A proline in a short helix of the lysine N-acyltransferase MbtK, from a Chloroflexia bacterium, marked this site, with arginines nearby and a leucine-bearing helix alongside. Structures and outcomes here were computed, so every statement about binding is a prediction from a modelled interface.

Target: MTDREERVVFRPLAEGDLPRLARWLADPEVATWWRQAELSLEAMIGQYLPAIEGSDPTRCFVIVIDGLDAGMIQTYFIADHPAYARQIGMPLGSVATDLLIGETALRGQGWAMPLLRAFLRRIVFGEMCAKLAVIAPEPANRRGVHVYERAGFRWLKTVRIEDENPLESGLEYVMVQTPEEFVAGDHAGR

Starting minibinder: GITVNIPDDPEEAKAEIERVAEEAGFTEEEKQALIDVFANPESTDADIAEALALLYLLLKKHGVKDLSPIIIKLDRPLPYFRF

This is the structural model for those sequences.
Amino acid sequence: MTDREERVVFRPLAEGDLPRLARWLADPEVATWWRQAELSLEAMIGQYLPAIEGSDPTRCFVIVIDGLDAGMIQTYFIADHPAYARQIGMPLGSVATDLLIGETALRGQGWAMPLLRAFLRRIVFGEMCAKLAVIAPEPANRRGVHVYERAGFRWLKTVRIEDENPLESGLEYVMVQTPEEFVAGDHAGR
Amino acid sequence: GITVNIPDDPEEAKAEIERVAEEAGFTEEEKQALIDVFANPESTDADIAEALALLYLLLKKHGVKDLSPIIIKLDRPLPYFRF
């Protein structure tokens, strides 16, 4: 665990955070890679409000760095989303995570790896007791892939997922990390 | 339902927000937060996107959610965020 991990807090996403999320999604660097961006206000609110209210099993958090709202991270048991689960083909107990760093000043500053490891420690392997952590950027997102490799993920497979968003390739570069690999990464100084 | 048309002209944008705030019953703080963005010519695309989401949520909060649809029209184009 690094000193940077200690500066990160995950706060459950609330309805009052949705205007800030809209601001982040208006940034083309974010929108290009955020698979779930619907490119409309109504769709964005409709997607996140059920998770906030607890009717969708996806859990969404604001990433807080040094007391500043920096981005959003979401996580879910893949099995809770049957259509996606059938397409991605992951074992039971697999937990997927997606994140964005919305604040421009915080991107490219080395925050993604420590915040992701903090999230894996506290939520994915901690609270959720995941058997396998999964993160699946588009393969063209080379920066994201490199960050996730540094966070201890390894490529497993690349799959095509049917998606209603015409701006997405449908390709997912499925990366995984076991609890044992996570612990080994701590020994190596991750 | 409600239709909100937000023009580029700051004074016209302010007037539209004032009309909507009175009709929906926004507080002065809620109204001013929207005016500070929509009637400010220095607002960025990100500022506008944030204010649009706030406006939508305030309309739902103040009872407009049961009068679907909520239609917000904006003269300023936002390349990655539609309405």

The binder's third helix lay across that proline, P19, and reached target R23, L41 and I45. Its C-terminal loop lay against target A31 and L39.

## Design 1

E50M+F83Y was predicted to destabilize the complex severely, leaving no reliable pose. Binder E50 had formed salt bridges with target R20 and R23, which methionine cannot replace. F83 had only grazed target L41, so the lost charge was the likelier cause.

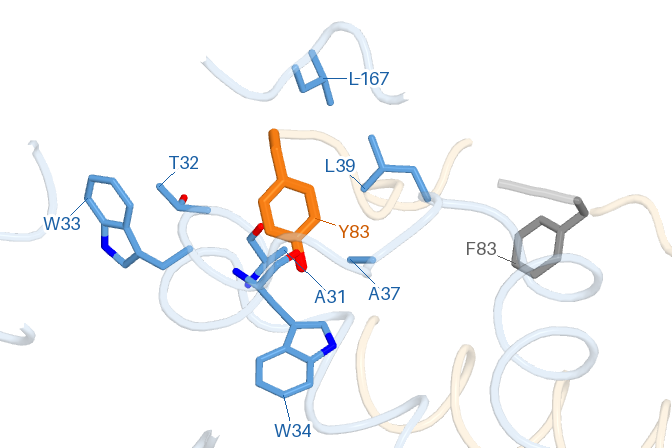
F83Y on the earlier pose near target A37, L39 and L167, with the old side chain gray, the new orange and target residues blue. Throughout, dashed lines are the polar contacts of just the one model drawn; a bond that most other predictions lack is treated as absent in the text.

## Design 2

L52I+R82E came out behind in the prediction. I52 gained packing on target L41, but the pose moved, and E82 kept none of the arginine's hydrogen bonds to the backbone of target E38, L39 and L41. That loss probably outweighed the gain.

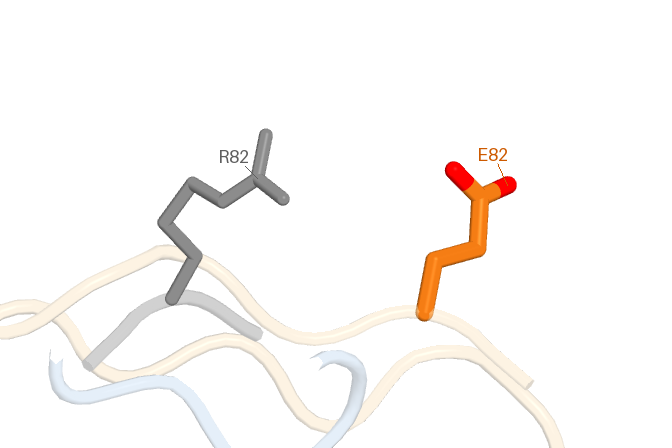
R82E, with the old binder on the new pose and no target residue close enough to draw.

## Design 3

A53V+L54R+Y80F was expected to help, and became the working design. Alanine 53 had touched only target P19, whereas valine also reached L18 and A22, plausibly filling a hydrophobic gap. R54 largely lost leucine's contact with P19, and F80 traded target A31 for L39.

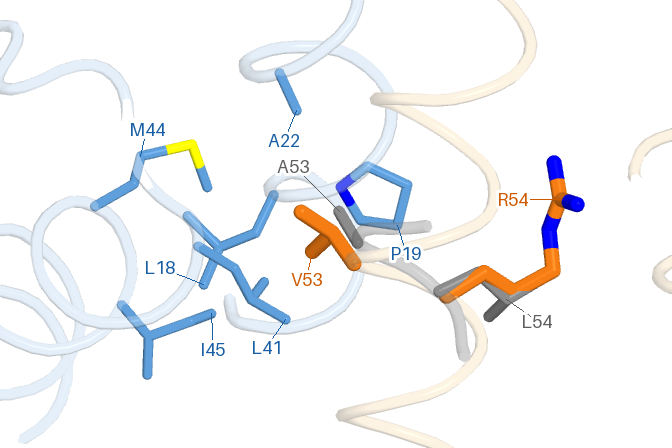
A53V and L54R beside target L18, P19 and A22.

## Design 4

R54L+I71S+P77R was computed to be favorable and was carried forward. Leucine's return restored packing on target P19, whose nonpolar ring suits it. Positions 71 and 77 made no lasting contact before or after, but binder P69 now settled on target L41, E42 and I45, perhaps through a loop rearrangement.

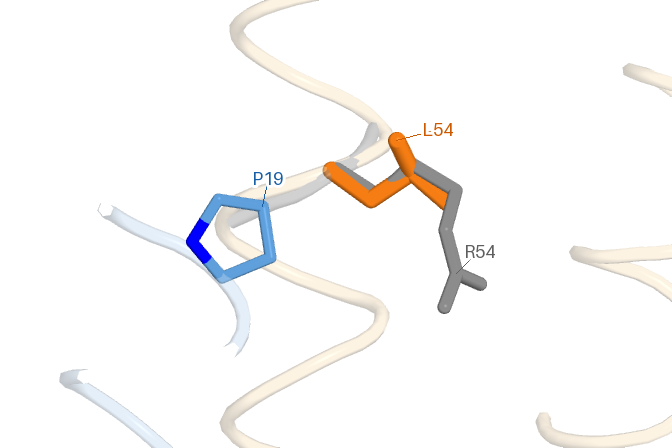
R54L beside target P19.

## Design 5

With D45V+Y56H+L78K, the prediction fell far behind and gave no dependable pose. Binder D45 had only brushed target A26, and L78 had no steady partner. Y56, however, had covered target L41 and I45, an oily surface probably ill suited to the smaller, more polar histidine.

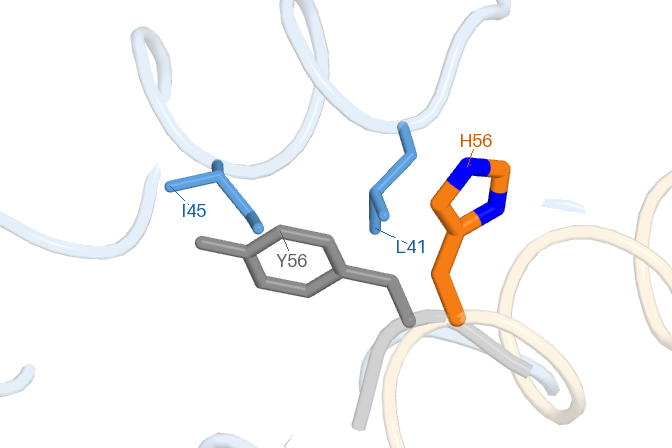
Y56H beside target L41 and I45.

## Design 6

A46V+Y56H+L57V was expected to hurt badly, again without a trustworthy pose. Binder A46 had rested on target R23, and L57 on E15 and P19. The repeat strengthened suspicion of histidine 56, although two new β-branched valines could also have strained the helix.

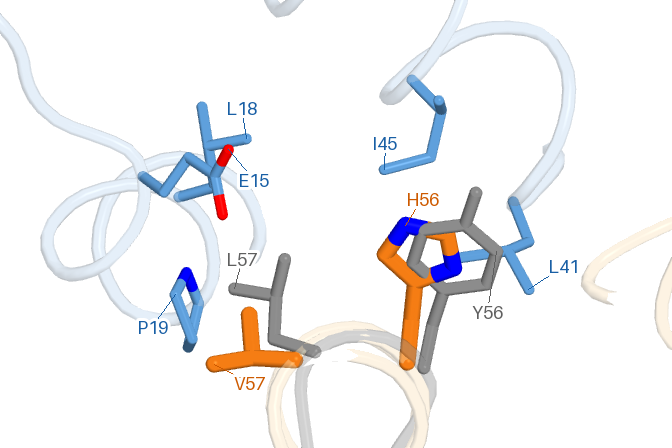
Y56H and L57V on the earlier pose near target P19, L41 and I45.

## Design 7

E50Q+L78F+R82I came out level in the prediction and was not kept. Glutamine 50 still lay on target P19 and R23, replacing the salt bridge with a hydrogen bond, so polar contact apparently sufficed. Position 78 remained unengaged, I82 lost the arginine's contact with target L167, and binder V53 gained L41.

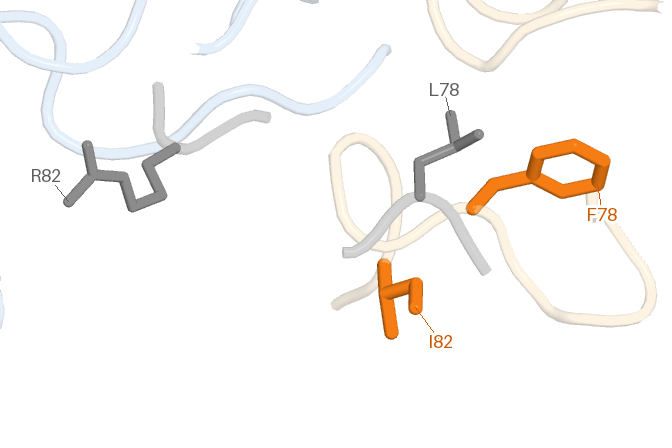
R82I and L78F, with the old binder on the new pose and no target residue within drawing range.

## Design 8

I72T+F81N+F83W was computed to be unfavorable. Binder I72 had packed on target L41 and F81 on A26; their polar replacements lost both contacts, and W83 merely skimmed target E38 and L167. The pose shifted and binder P69 let go. New contacts from binder V53 and F80 apparently could not compensate.

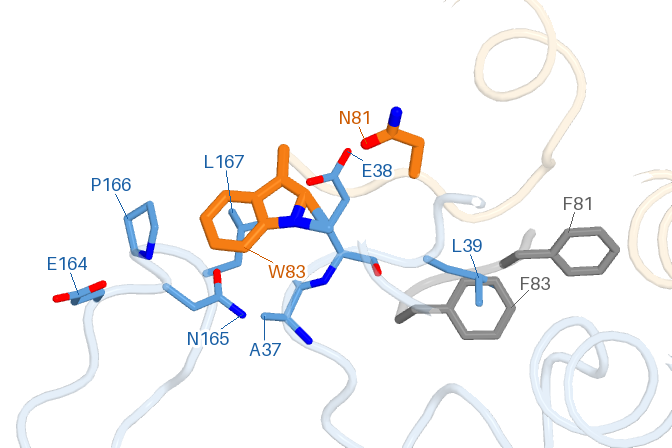
F83W and F81N, with the old binder on the new pose, near target E38, L39 and L167.

## Design 9

I70K+F81I was predicted to stabilize the complex and became the working design. I81 kept phenylalanine's contact with target A26 and added A31, suggesting a good fit against these small side chains, although binder V53 lost A22. Position 70 only grazed target E42 before and after, but lysine may have added some electrostatic attraction.

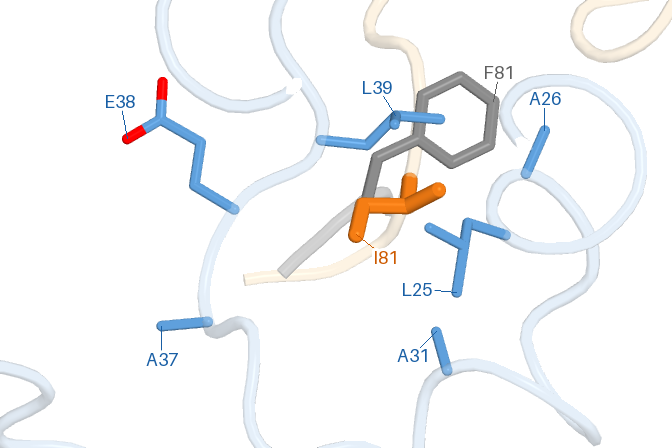
F81I beside target A26 and A31.

## Design 10

The prediction put D47T+A49Q+F83Y behind. T47 gave up aspartate's salt bridge to target R23. Q49 exchanged alanine's packing on target A22 for a backbone hydrogen bond to L39, and Y83 went from phenylalanine's glancing contact to packing on target A37. Binder I81 also left A26, and the losses seemingly dominated.

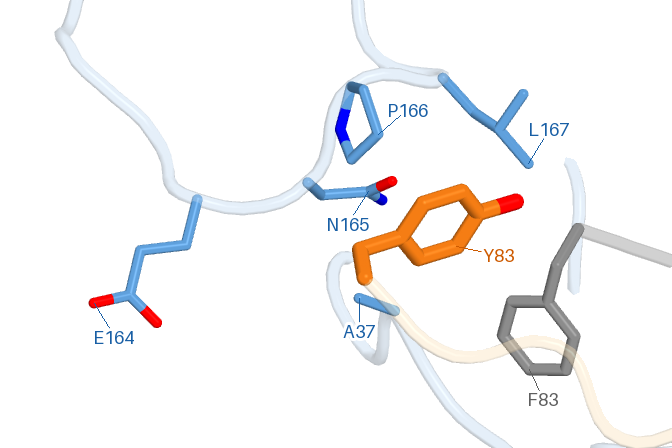
F83Y, with the old binder on the new pose, near target A37 and L167.

## Design 11

A49H+E50S+K70E was expected to hurt. H49 lay on target L39 instead of A22. S50 still touched target P19 and R23 and hydrogen-bonded to the P19 backbone, but the salt bridge was gone. E70 placed a negative charge near target E42, probably adding repulsion.

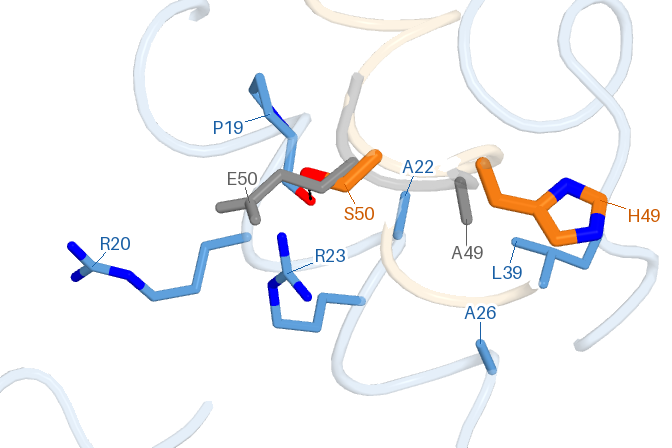
E50S and A49H near target P19, A22, R23 and L39.

## Design 12

E50L+L54K was computed to be strongly unfavorable, and no convincing pose emerged. Both binder positions had packed on target P19, with E50 also pairing with R23. Since a basic residue at 54 had been accommodated in design 3, the likelier problem was another nonpolar side chain at 50.

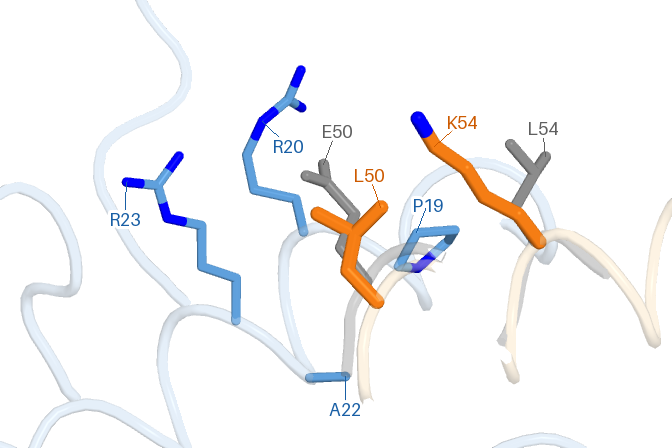
E50L and L54K near target P19, R20 and R23.

## Design 13

A49M+K60E came out far behind in the prediction, with no reliable placement. Binder K60 had bridged target E15 and E53, so glutamate would put a third acid there. Methionine might also have crowded target A22, where alanine 49 had fitted; the two effects could not be separated.

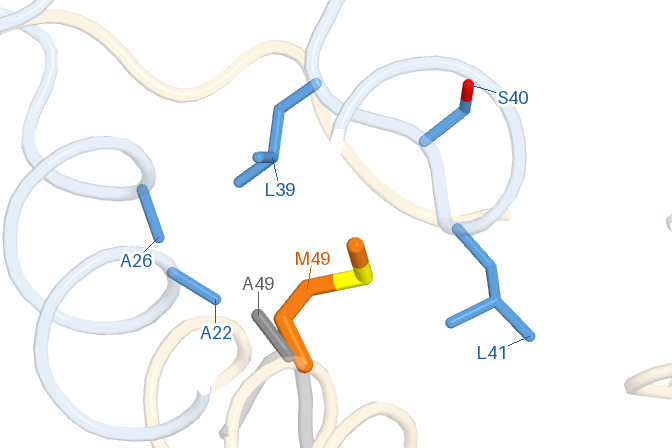
A49M on the earlier pose near target A22, A26 and L39.

## Design 14

V53A+P69V+F83L was predicted to destabilize the complex. Alanine 53 kept target P19 but lost L18 and M44, valine 69 kept L41 but lost E42 and I45, and L83 lost even phenylalanine's faint contacts. The pose moved, detaching binder I72 and I81 too, consistent with generally looser packing.

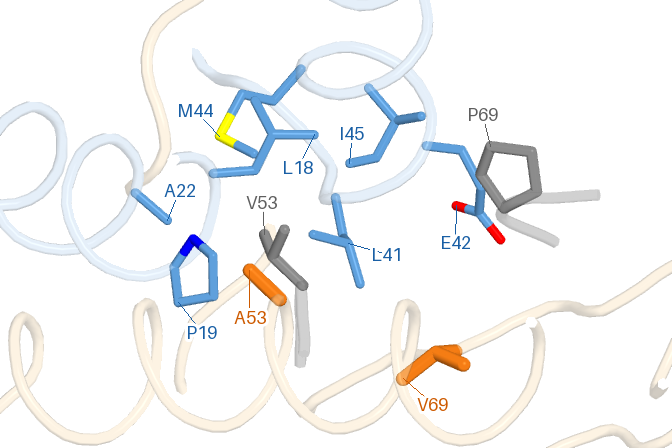
V53A and P69V near target L18, P19, L41, M44 and I45.

## Design 15

K60R+I81W was computed to be about neutral and was not adopted. R60 preserved both salt bridges to target E15 and E53. In a shifted pose, W81 left target A26 and A31 for L39, S40 and L41. Binder F80 took over A26 and R82 paired with target E38, while V53 lost M44, so gains and losses apparently balanced.

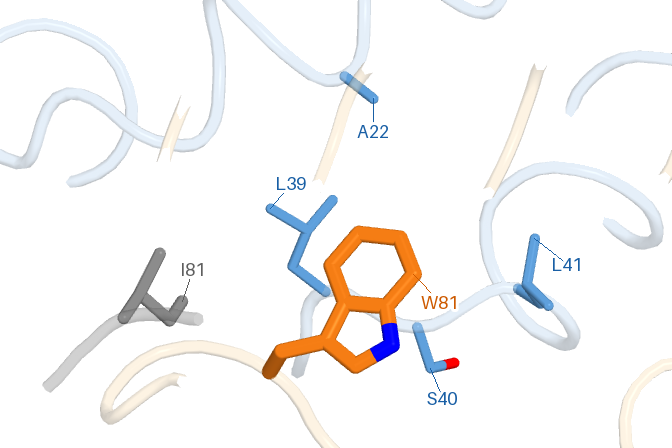
I81W, with the old binder on the new pose, near target L39, S40 and L41.

## What the predictions favored

Design 9 was the best overall, carrying A53V+I70K+I71S+P77R+Y80F+F81I. It came out far ahead of the start in the prediction, with a confidently modelled interface.

Final sequence: GITVNIPDDPEEAKAEIERVAEEAGFTEEEKQALIDVFANPESTDADIAEALVLLYLLLKKHGVKDLSPKSIKLDRRLPFIRF

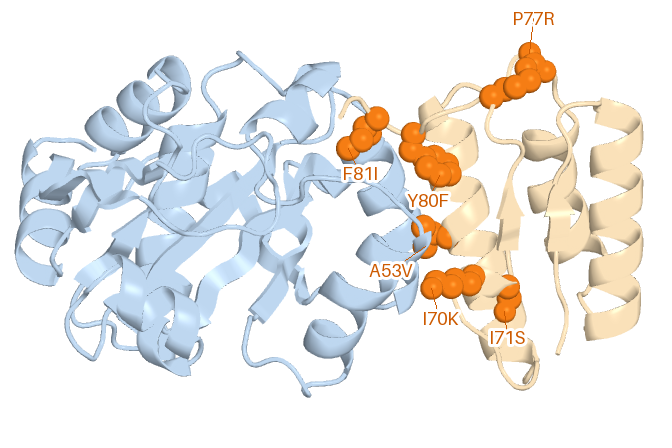
The final complex, with the target pale blue, the binder pale orange and side chains changed from the start as orange spheres.

Because edits always came in groups, individual preferences remained inferences. The predictions favored a hydrophobic helix face, with binder V53, L54 and L57 around target P19, small residues at 46 and 49, and Y56 over target L41 and I45. Binder P69 and I72 extended that cover of L41, while nonpolar F80 and I81 met target L39, A26 and A31.

Around this core they favored complementary charge: D47 and glutamate or glutamine at 50 facing target R23, and lysine or arginine at 60 facing target E15 and E53. They argued against nonpolar residues at 50, histidine at 56, larger residues at 49, acids at 60 or 70, and polar replacements at 72 and 81.